The target is an SRPBCC family protein from Actinomycetota, or possibly one domain of it: MAGGAVDFAVPAEAAYDFLVDPTQRPRWQSSLRAVELRDGWEPGDPVEAGLRWVDVTWPGLRPRMTLTRAERPGLWAESGEWGAFSADLTLTFTPRAAGCRVLADFEVRAAGRWSPLGRVATVAGVRPVLADLRRAARILGAA

The starting nanobody, numbered sequentially along its chain: EVQLVESGGGLVQAGGSLRLSCVASGITLSKNNMAWYRQPPGNERDWVATIFGDFISYADSVKGRFTVSRDNAKNTLYLQMNSLEPEDTATYYCWDNNQEIWGQGTLVTVSS

Predicted starting complex, target first:
């Protein structure tokens, strides 16, 4: 597991709702060009565990994503799969007097002989994940 | 100078409706992260709703009953409050998260 924390200047509920919404992902995740919604979910529907979508990255990679936990406003988690790679991301939201703190924990794994690449990707992903969360914090707050 | 002025508060019976307005000057509302907060008597301010572009988020206690909206031509933020309960009694404040400015508030009293 790797990660870090980012402070948001909005309540945990607002941060949670923004970050968990698949249609908002391209606004804050710099690697994403778009998302493709699945399961008949439409914007405005409840965002619940089991929700699936596809992230569409700028290079054209299309990981399949599943929301695995949706415990508003304190925690949500997702998993992604692409080829031999899988990834888990958990965000934990702790209220503070002037907003909330968002703790990111994530891991990338690769199957079989590719296992060391998963560990490398986990370490290499720390800065991009935190940079994306800081972007979300700027979008939602006065920064 | 940036100012936010709330209006539309008053006394209403439980189950009733009110629409609050927040008129902004010195900013363009549609460009900012705007929110409604409320402060019940003797308590701290509680977040009610956020509107920022096409993103809208509500506190659990008001989901399905309250609707936030914006009229860009009038530079006005609205809070439509339906199915009001005595627990909704509070002074309601408009907040501009970018400017870090509060309005002066408008009192809503919900009687049983």
């Amino acid at each position: 597991m790797a990660g870090g924390a980012v402070d948001f200047a909005v309540p945990a509920e607002a941060a949670y709702d923004f970050l968990v919404d698949p249609t908002q992902r391209p606004r804050w995740q710099s690697s994403l060009r778009a998302v493709e919604l699945r399961d008949g979910w439409e914007p405005g529907d409840p965002v619940e565990a089991g929700l699936r979508w596809v992230d569409v990255t700028w290079p054209g990679l299309r990981p399949r994503m599943t929301l695995t936990r949706a415990e508003r406003p304190g925690l949500w988690a997702e998993s992604g799969e692409w080829g031999a790679f899988s990834a888990d991301l958990t965000l934990t939201f702790t209220p503070r007097a002037a907003g909330c703190r968002v703790l990111a924990d994530f891991e990338v794994r690769a199957a079989g002989r590719w296992s060391p690449l998963g560990r490398v990707a986990t370490v290499a992903g720390v800065r991009p994940v935190l940079a994306d969360l800081r972007r979300a914090a700027r979008i939602l707050g006065a920064a | 100078e940036v100012q936010l002025v709330e209006s539309g508060g008053g006394l209403v019976q439980a189950g009733g409706s009110l629409r609050l307005s927040c008129v902004a000057s010195g900013i363009t509302l549609s460009k900012n992260n705007m929110a409604w907060y409320r402060q019940p008597p003797g308590n701290e301010r509680d977040w009610v709703a956020t509107i920022f572009g096409d993103f809208i988020s509500y506190a659990d206690s008001v989901k399905g009953r309250f609707t936030v909206s914006r009229d860009n031509a009038k530079n006005t933020l609205y809070l439509q409050m339906n199915s009001l309960e005595p627990e909704d009694t509070a002074t309601y404040y408009c907040w501009d998260n970018n400017q870090e400015i509060w309005g002066q508030g408008t009192l809503v009293t919900v009687s049983s």

Every structure and binding verdict here comes from computation, not experiment.

Problem: What does N97V do in the nanobody's CDR3?

Solution: Predicted affinity is essentially unchanged, so the starting design remains the incumbent, our best so far. Asn97 hydrogen-bonds to the backbone of target Leu140, while valine rests against target Gly141. The trade looks roughly even.

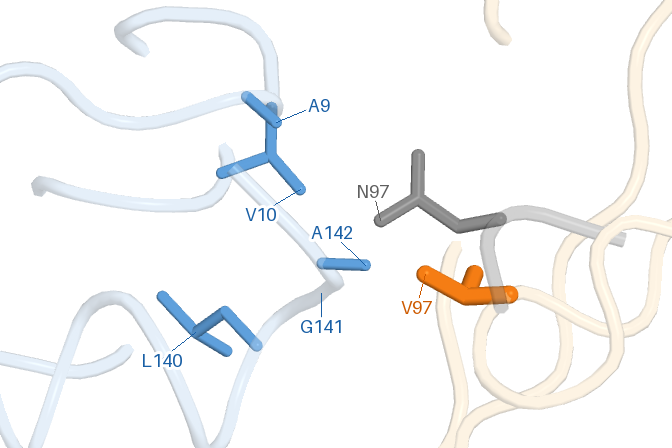
N97V near target Leu140 and Gly141, with the old side chain gray, the new one orange and target residues blue. Here and below, any dashes link polar atoms that lie close in one sampled model; the text follows the consensus of the predictions, so the two can differ.

Problem: How does G53D, in CDR2, fare?

Solution: It is predicted to stabilize the complex and becomes the incumbent. Gly53 has no steady contact, whereas aspartate lies against target Arg27 and forms a salt bridge with it. Giving that arginine a polar partner probably explains the gain.

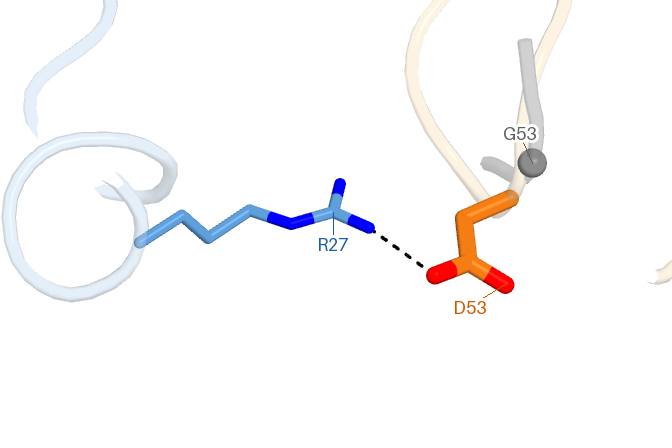
G53D with target Arg27.

Problem: What happens with the CDR2 pair D53S/Y58F?

Solution: The predicted effect is neutral, and the incumbent stays. Ser53 replaces the salt bridge to target Arg27 with a hydrogen bond, and Phe58 keeps tyrosine's backbone hydrogen bond to target Arg72. Neither the charge nor the tyrosine hydroxyl seems essential, though the mutations are only tested together.

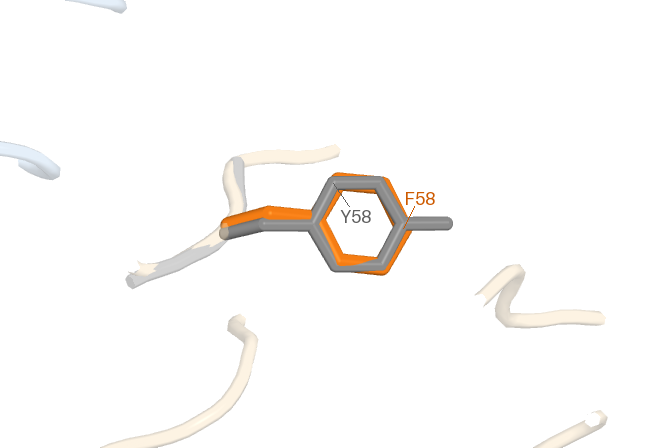
Y58F, with no target residue close enough to draw.

Problem: What about F52L/N97P, spanning CDR2 and CDR3?

Solution: Predicted affinity is higher, and both mutations carry forward. Phe52 touches target Phe18, Arg27, Ile139 and Leu140, while the smaller leucine keeps only Arg27 and Ile139. Pro97 gives up the hydrogen bond to target Leu140 and sits against Gly141. These contacts do not explain the gain, and neither mutation can be credited alone.

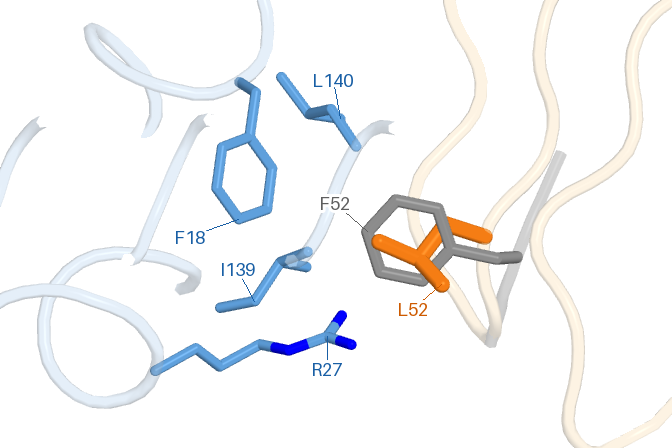
F52L among target Phe18, Arg27, Ile139 and Leu140.

Problem: How does the complex respond to L52K?

Solution: The predicted effect is negative, so Leu52 stays. Lysine keeps leucine's contact with target Ile139 but loses the one with Arg27. A positive charge is likely a poor fit between a hydrophobic side chain and an arginine.

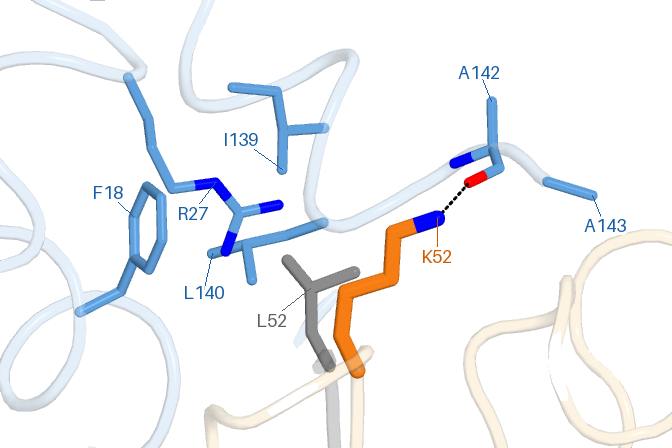
L52K near target Phe18, Arg27, Ile139 and Leu140.

Problem: What does F55R do in CDR2?

Solution: This candidate is predicted to destabilize the complex severely and is dropped. Phe55 lies against target Asp17, Phe18 and Gln24, but with arginine no reliable binding arrangement emerges. Although it could in principle pair with Asp17, arginine apparently cannot stand in for the flat, nonpolar ring.

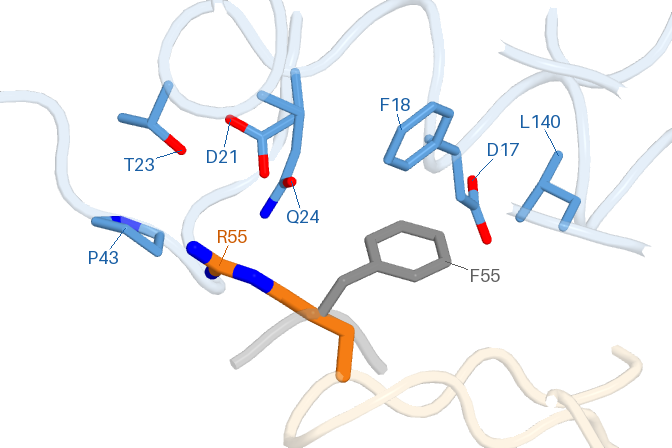
F55R near target Asp17, Phe18 and Gln24.

Problem: Where does S57T, also in CDR2, leave us?

Solution: Predicted affinity is lower, so Ser57 stays. Both residues touch and hydrogen-bond to target Asp17, and threonine also reaches Ala14. Its branched side chain may be awkward here, but the contacts themselves show no reason for the drop.

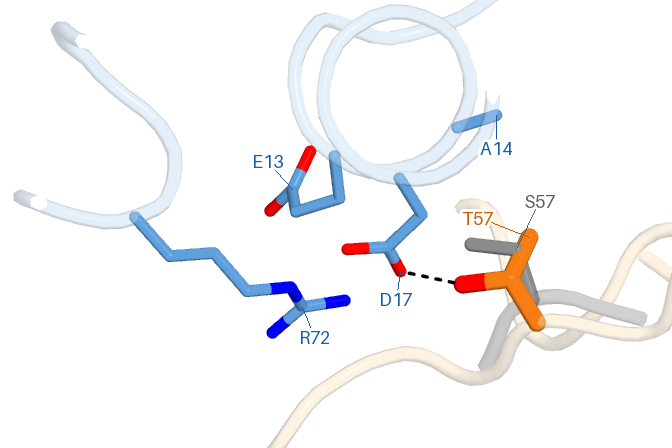
S57T beside target Ala14 and Asp17.

Problem: What is the effect of F55L?

Solution: Predicted affinity is far lower, and Phe55 stays. Leucine holds on to target Phe18 but loses Asp17 and Gln24. Neighboring contacts shift too, with binder Trp47 leaving target Ala14 and binder Asp54 losing a hydrogen bond to Gln24. Hydrophobicity alone seems insufficient without the ring's breadth.

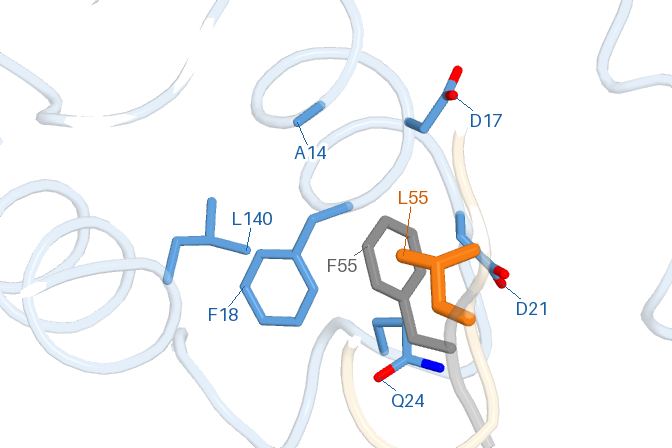
F55L near target Asp17, Phe18 and Gln24.

Problem: How does F55I/Y58V compare?

Solution: The predicted effect is strongly negative, and neither mutation is kept. Two aromatic residues become branched aliphatic ones, and the model can no longer place the nanobody with confidence. The other results at binder position 55 make the lost phenylalanine a suspect, but Val58 may contribute.

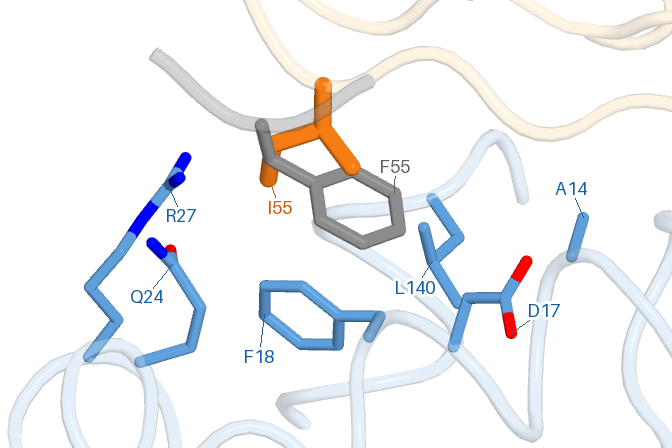
F55I near target Asp17, Phe18 and Gln24.

Problem: And F55N?

Solution: It is predicted to destabilize the complex greatly, leaving the incumbent in place. Again there is no trustworthy bound structure. Small, polar asparagine presumably cannot cover the surface that phenylalanine spans around target Phe18.

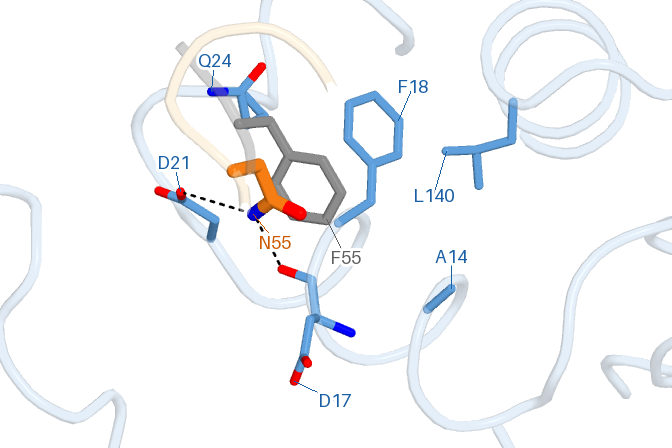
F55N near target Asp17, Phe18 and Gln24.

Problem: What does N33V do in CDR1?

Solution: The predicted effect is positive, making this candidate the incumbent. Asn33 hydrogen-bonds to the backbone of target Leu140, whereas valine makes a nonpolar contact with that residue. Hydrophobic packing appears to be worth more here than a hydrogen bond that water could also supply.

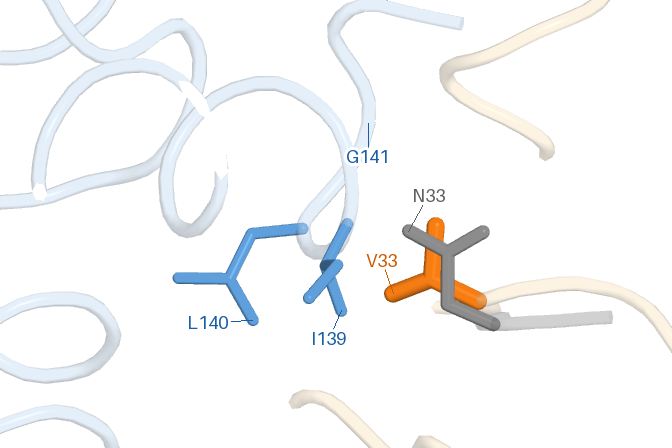
N33V beside target Ile139, Leu140 and Gly141.

Problem: How does L52H fare?

Solution: Predicted affinity falls, and Leu52 is retained. Histidine keeps the contact with target Ile139 and adds a hydrogen bond to Arg27. Taken with the lysine result, this suggests that a nonpolar side chain suits the site better, even when a polar one finds a partner.

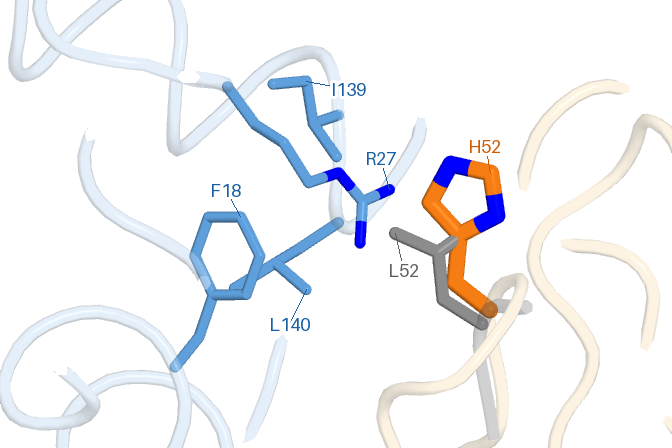
L52H near target Arg27 and Ile139.

Problem: What comes of T50I, in CDR2?

Solution: The predicted effect is sharply negative, so Thr50 stays. Threonine only grazes target Ala14, and isoleucine brushes Val10, Ala14 and Leu140. Extra bulk or the missing hydroxyl could matter, but such faint contacts do not account for so large a loss.

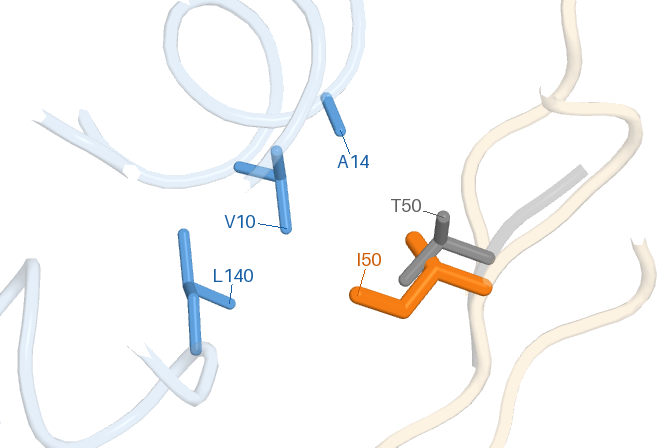
T50I near target Val10, Ala14 and Leu140.

Problem: What does Y58R change?

Solution: Predicted affinity holds about level, and Tyr58 stays. Both residues hydrogen-bond to target Arg72 through their own backbone, which probably explains why such different side chains perform alike.

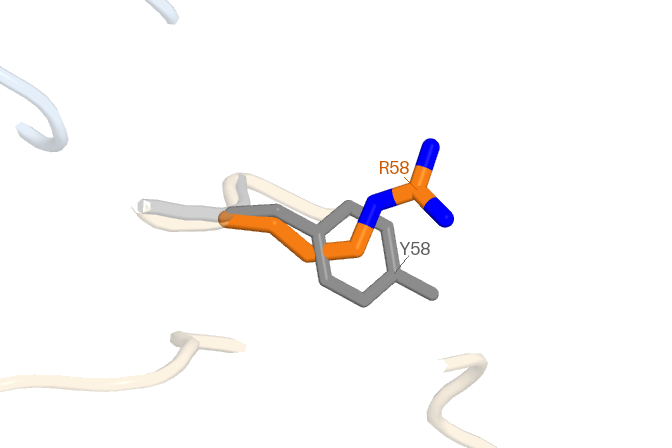
Y58R, with no target residue near enough to show.

Problem: What happens with P97V, in CDR3?

Solution: This candidate is predicted to stabilize the complex and takes over as the incumbent. Proline contacts only target Gly141, while valine also reaches Ala9 and Val10. Elsewhere, binder Thr50 settles against target Ala14 and binder Phe55 against Leu140. Broader nonpolar contact is the likely benefit. Valine reached neither Ala9 nor Val10 in the first candidate, so its value seems to depend on the surrounding mutations.

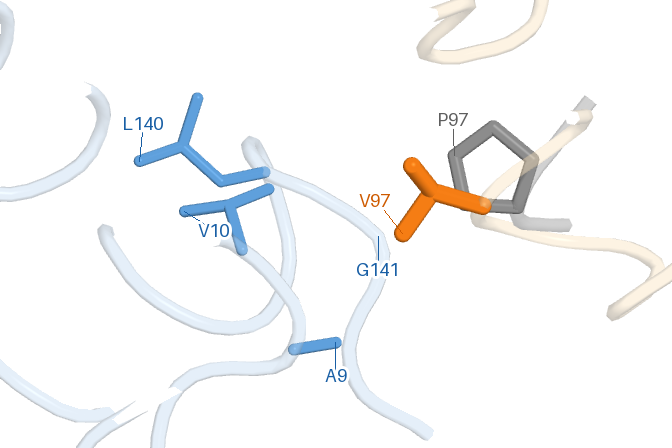
P97V among target Ala9, Val10, Leu140 and Gly141.

Problem: How does the CDR3 pair V97P/N98S perform?

Solution: Predicted affinity is much lower, and the incumbent stands. Proline loses valine's hold on target Ala9, Val10 and Gly141, merely skimming Leu140 and Ala142. Binder position 98 shifts from a faint contact with target Gly141 to one with Ala142. The previous candidate suggests that losing valine is part of the cost, but serine's share is unknown.

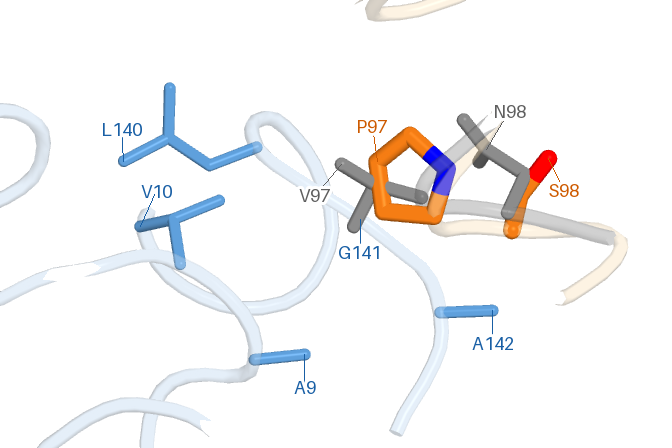
V97P/N98S near target Ala9, Val10, Leu140, Gly141 and Ala142.

The best design carries N33V/F52L/G53D/N97V, with a confidently modelled interface and far higher predicted affinity than the start: EVQLVESGGGLVQAGGSLRLSCVASGITLSKNVMAWYRQPPGNERDWVATILDDFISYADSVKGRFTVSRDNAKNTLYLQMNSLEPEDTATYYCWDVNQEIWGQGTLVTVSS

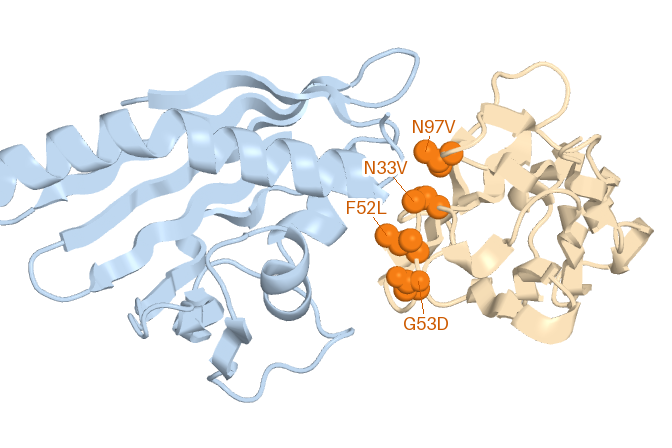
The final complex, with the target pale blue, the binder pale orange and side chains that differ from the start as orange spheres.

So what does this target want? The predictions favor a nonpolar core built around binder Phe55, which covers target Asp17, Phe18 and Leu140. Every candidate that replaces this ring fares far worse. Around it, they favor modest hydrophobic side chains: Val33 on target Leu140, Leu52 on Ile139, and Val97 on Ala9, Val10 and Gly141. Framework Trp47, never varied, adds contact with target Pro11, Glu13 and Ala14.

The favored polar contacts are binder Asp53 with target Arg27, where serine may also serve, and binder Ser57 with target Asp17. Target Arg72 meets the untested framework Asp60 and the backbone of binder position 58, where phenylalanine and arginine appear tolerated.

On the binder, the predictions argue against lysine or histidine at 52, proline in place of Val97, and enlarging Thr50 to isoleucine or Ser57 to threonine. As those two enlargements show, touching more of the target does not guarantee higher predicted affinity.